# Minibinder mutations against a melon Gag-protease polyprotein

The target was the Gag-protease polyprotein of Cucumis melo var. makuwa, possibly a single domain of it.

Target sequence: MDNPTKGQMWLTSIEKIFRYMKCPEDQKVQCAVFFLKDRDTAWWETAERMLGGDVSKITWEQFKESFYAKFFSGNVKYAKQ

Starting binder: SSAERVKRMIRRKMKNLNLEDLEKLEEAFDDLRDVDIMMLEDADPKDKEKIENKIEVIEALKELMKSARSLREELEKN

Every structure and outcome here reflects a computed view of the interface, and none was measured in a lab.

## Helices 2 and 3

The first design carried K50→Y in binder helix 3, where lysine had rested against target loop residues D38 and R39. What the mutation did, basically, was sharply reduce predicted binding. The binder could no longer be placed reliably on the target, perhaps because a rigid ring fitted poorly beside the loop. The starting binder remained the parent.

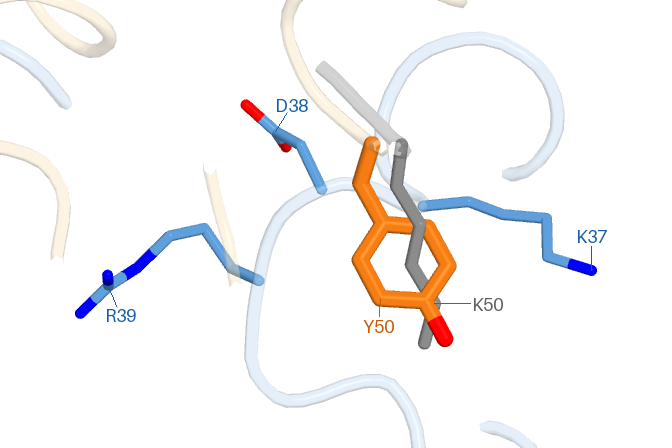
K50→Y near target K37, D38 and R39, with the old side chain gray, the new one orange and target residues blue. Only one of the repeated predictions is pictured each time, with dashes for its possible hydrogen bonds; the text counts only contacts that most of the models share.

L61→I altered a helix 3 leucine that touched target F35. Under this mutation, the modelled interface became weaker. Isoleucine still reached F35, but binder V57 lost target F34 and binder M39 lost target W10. Branching closer to the backbone may have shifted how the helices sat.

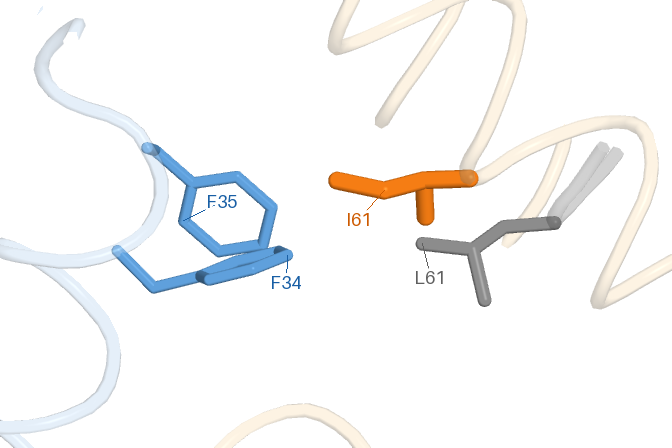
L61→I beside target F34 and F35.

A28→G removed a helix 2 methyl group that lay against target K16 and I17. The computed effect on binding was unfavorable. Glycine only grazed those residues, and binder M39 lost target M1, although binder K54 gained a hydrogen bond to the target F34 backbone. The methyl probably filled a small space, and glycine may also have loosened the helix.

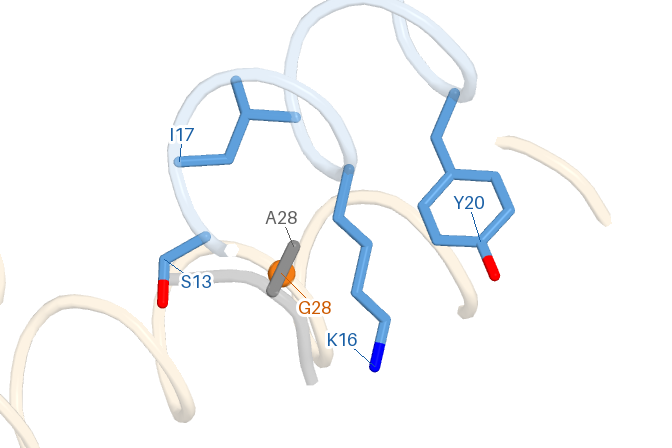
A28→G with target S13, K16, I17 and Y20.

## Helix 1 and the target loop

The next design combined V6→M, at a helix 1 valine touching target Q30, C31 and F34, with K50→S, at the lysine beside target D38 and R39. This variant was predicted to bind more strongly than the parent and replaced it. M6 kept target C31 and F34, while S50 hydrogen-bonded to the side chain and backbone of target D38. Binder D47 also gained a salt bridge to target R39, and binder K13 a hydrogen bond to target Q27. A small polar residue plausibly suited the loop, but neither mutation was tested alone.

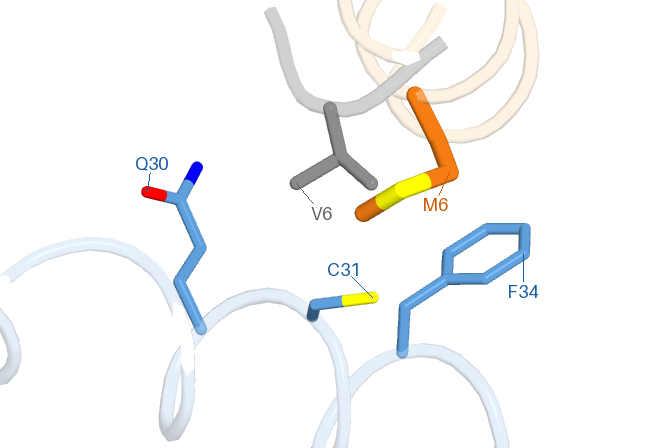
V6→M with target Q30, C31 and F34.

On the new parent, I10→F enlarged a helix 1 residue that contacted target M21. Calculations indicated that it was roughly neutral toward complex formation, and it was not kept. The ring additionally reached target C31 and F35, while binder M9 lost target C31 and binder L17 lost target K22. Gains and losses may have cancelled.

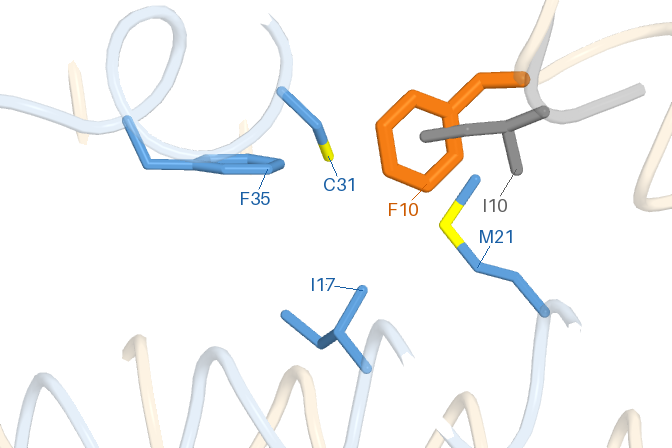
I10→F among target I17, M21, C31 and F35.

## The face of helix 2

D31→E lengthened a binder side chain that formed a salt bridge with target K16. This essentially left predicted binding as it was, and the parent stood. Glutamate kept the bridge and also lay along K16, suggesting that either length could present the charge.

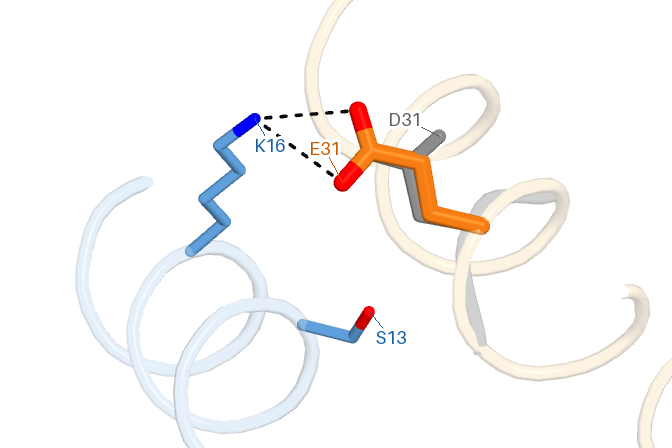
D31→E beside target S13 and K16.

L32→F and M39→F came together. Binder L32 had nestled among target W10, S13, I14, I17 and F35, and M39 had touched target M1, K6 and W10. With both mutations, the computed interface weakened. F32 kept the same neighbors, and F39 exchanged target M1 for R39. However, binder L17 lost target M21, binder F29 lost target F35, and binder D47 lost its bridge to target R39. The added bulk may have displaced these contacts, though neither ring could be singled out.

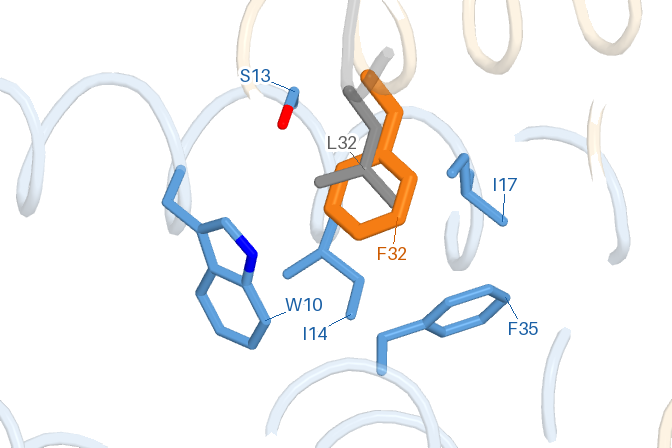
L32→F among target W10, S13, I14, I17 and F35.

A28→E put a charge at the binder alanine facing target K16 and I17. The predicted effect was strongly unfavorable for binding, and no dependable arrangement of the complex emerged. Despite the nearby lysine, glutamate was probably too large or too polar there. Together with the glycine result, this suggested a space that closely fitted alanine.

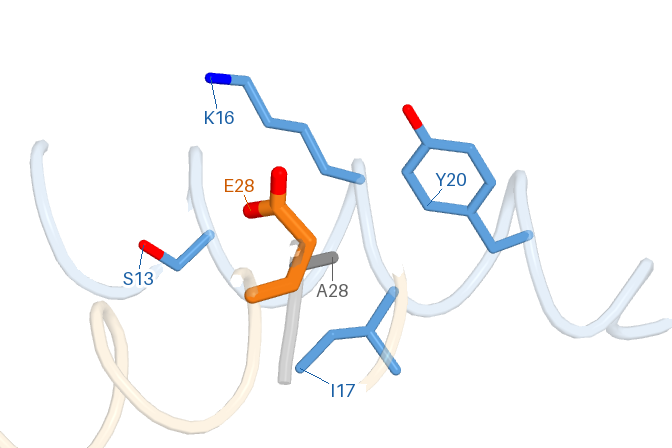
A28→E with target S13, K16, I17 and Y20.

## Around target Y20, M21 and F35

K24→L replaced a helix 2 lysine lying on target Y20, and L61→F the leucine on target F35. The double variant was a weaker predicted binder than the parent. L24 retained Y20, but F61 met target F34 instead of F35. Helix 1 contacts also rearranged, with binder K13 losing target M21 and Q27. The larger residue at 61 may have been responsible, but its effect was not isolated.

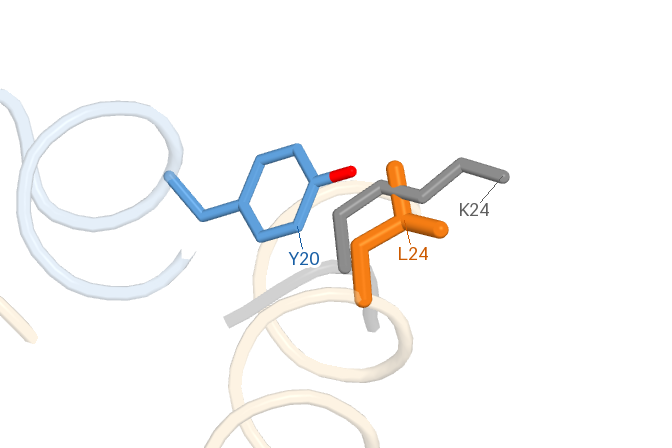
K24→L beside target Y20.

M9→L, at a binder helix 1 methionine touching target C31, was paired with L61→Y, at the leucine against target F35. Calculations indicated that the pair heavily disfavored complex formation. The binder's placement was too uncertain for contacts to explain why. Every design that replaced L61 fared worse, which hinted that leucine's shape mattered.

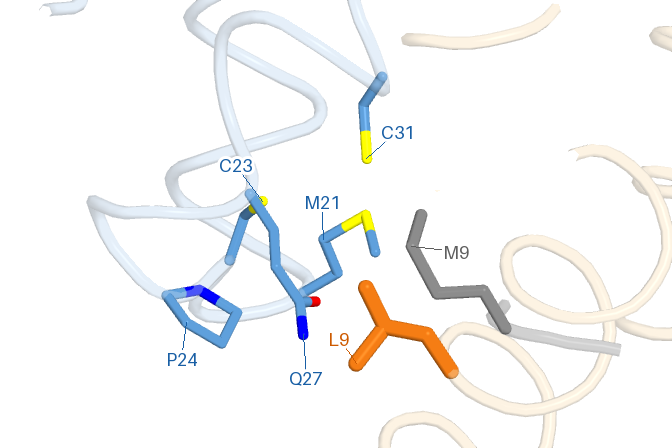
Binder M9→L with target M21, C23, P24, Q27 and C31.

K13→M and M39→N followed. In helix 1, K13 had touched target M21 and hydrogen-bonded to Q27, while binder M39 lay against target M1, K6 and W10. Together they did little to expected binding and were not carried forward. M13 spread across target M21, C23, P24 and Q27 without the hydrogen bond, whereas N39 merely brushed target K6 and K37. A gain at one site could have masked a loss at the other.

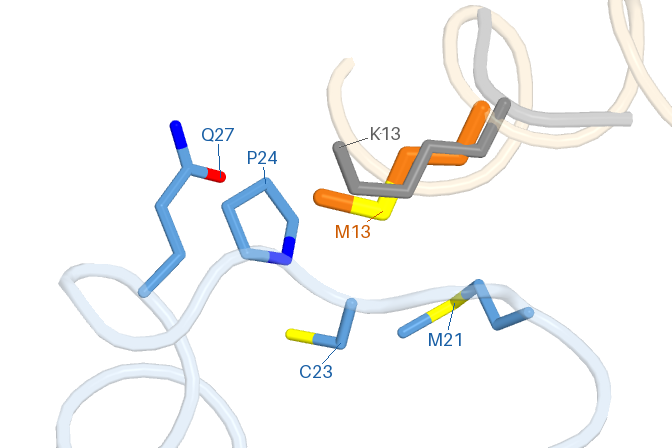
K13→M with target M21, C23, P24 and Q27.

## Between target W10 and F35

D36→F changed a helix 2 aspartate that, in the parent, hardly reached target W10. Under this mutation, the modelled interface became much stronger, and the design became the parent. The ring settled against target W10, F35 and K37, and binder M39 also gained target K37. Replacing a charge with a nonpolar ring beside aromatic residues likely outweighed the costs, which included binder D47 losing its bridge to target R39 and approaching the like-charged target D38.

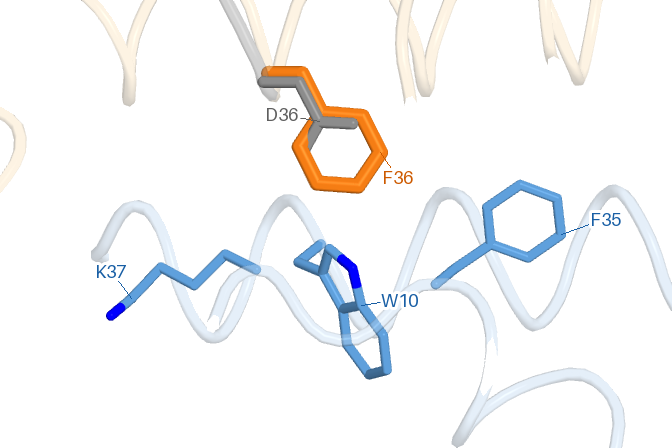
D36→F with target W10, F35 and K37.

F36→Y added a hydroxyl to that ring amid target W10, F35 and K37. The computed effect on binding was severely unfavorable. Tyrosine hydrogen-bonded to target W10 and the F35 backbone, but its packing was confined to W10. Binder M39 and D47 both lost interactions with target K37. Satisfying the hydroxyl may have pulled the ring out of position, costing more than the hydrogen bonds returned.

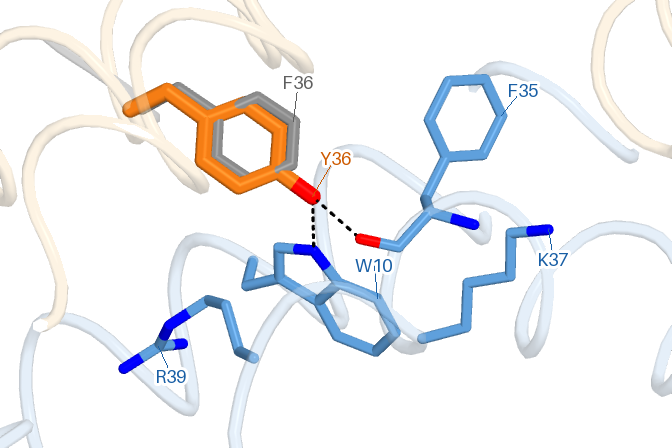
F36→Y with target W10, F35, K37 and R39.

## The nonpolar surface around target I17 and C31

I10→F, at the isoleucine touching target M21, was now tried on the F36 parent. This variant was predicted to bind more weakly than the parent. The ring added target I17, C31 and F35, but binder M9 moved from target C31 to M21 and binder S50 lost target R39. The contacts did not clearly explain why a previously neutral mutation now hurt.

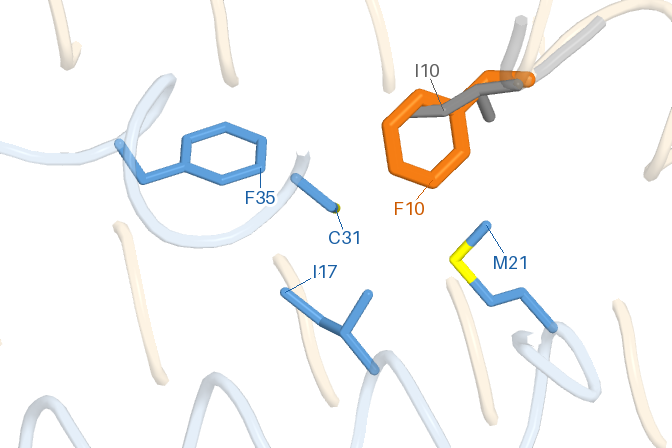
I10→F beside target I17, M21, C31 and F35.

M6→F replaced the helix 1 methionine lying on target C31 and F34. By calculation, it disfavored complex formation. F6 kept both and reached target F35, but binder F36 lost target K37, even as binder D47 regained its bridge to target R39. Another ring near target F35 may have disturbed the fit of binder F36.

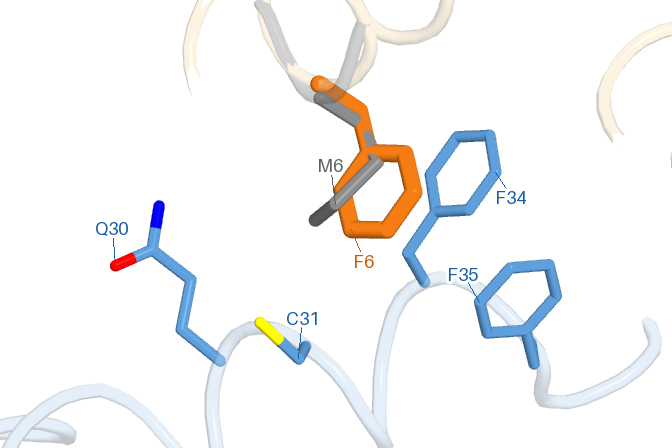
M6→F with target Q30, C31, F34 and F35.

L32→F and M39→F were also paired on this parent, where L32 touched target W10, S13, I14, I17 and F35, and M39 touched target K6, W10 and K37. They basically left predicted binding unchanged and were not kept. Both rings held the same partners, and the earlier losses elsewhere did not recur. Binder F36 may have steadied the interface enough to tolerate the bulk.

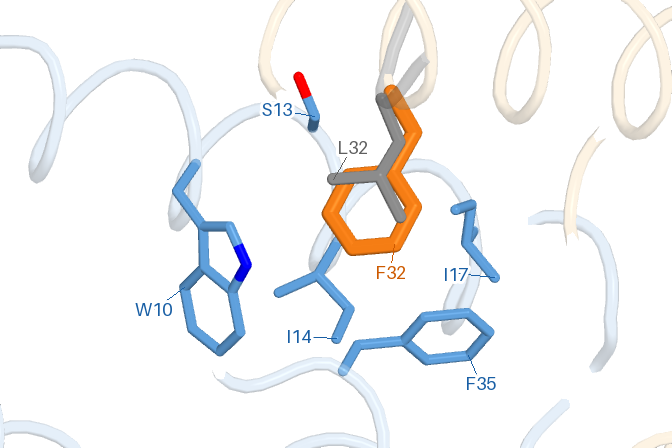
L32→F with target W10, S13, I14, I17 and F35.

## The whole interface

The best design carried V6→M, D36→F and K50→S. It had a confidently modelled interface and far better predicted binding than the start.

Final binder: SSAERMKRMIRRKMKNLNLEDLEKLEEAFDDLRDVFIMMLEDADPKDKESIENKIEVIEALKELMKSARSLREELEKN

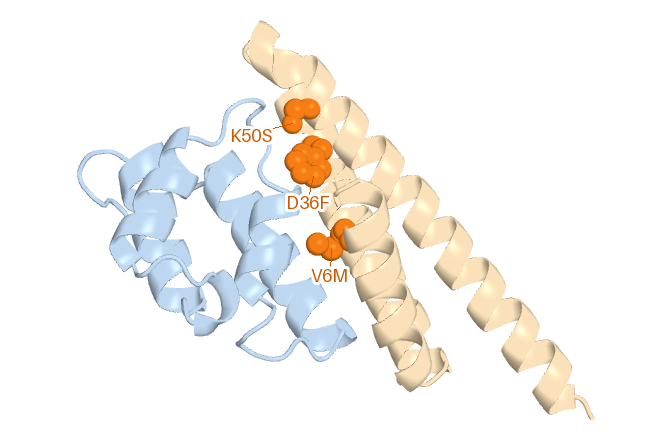
The final complex, with the target pale blue, the binder pale orange and side chains that differ from the start as orange spheres.

The predictions favored a nonpolar binder face covering target W10, I17, M21, F34 and F35. Helix 2 carried much of it through L25, A28, F29, L32, V35 and F36, with the clearest preferences being phenylalanine at 36 and alanine at 28. Leucine suited position 61 and isoleucine position 10, while methionine at 6 and a small hydrogen-bonding serine at 50 were favored as a pair. Either acidic residue served at 31 opposite target K16. Binder D21 and D42 bridged to target K22 and K6 but were never varied.

The predictions argued against tyrosine at binder positions 36 and 50, glycine or glutamate at 28, and phenylalanine at 6 or 10 alongside F36. An added ring was favored where the parent had left aromatic surface poorly covered, and brought no predicted gain where a nonpolar side chain already fitted.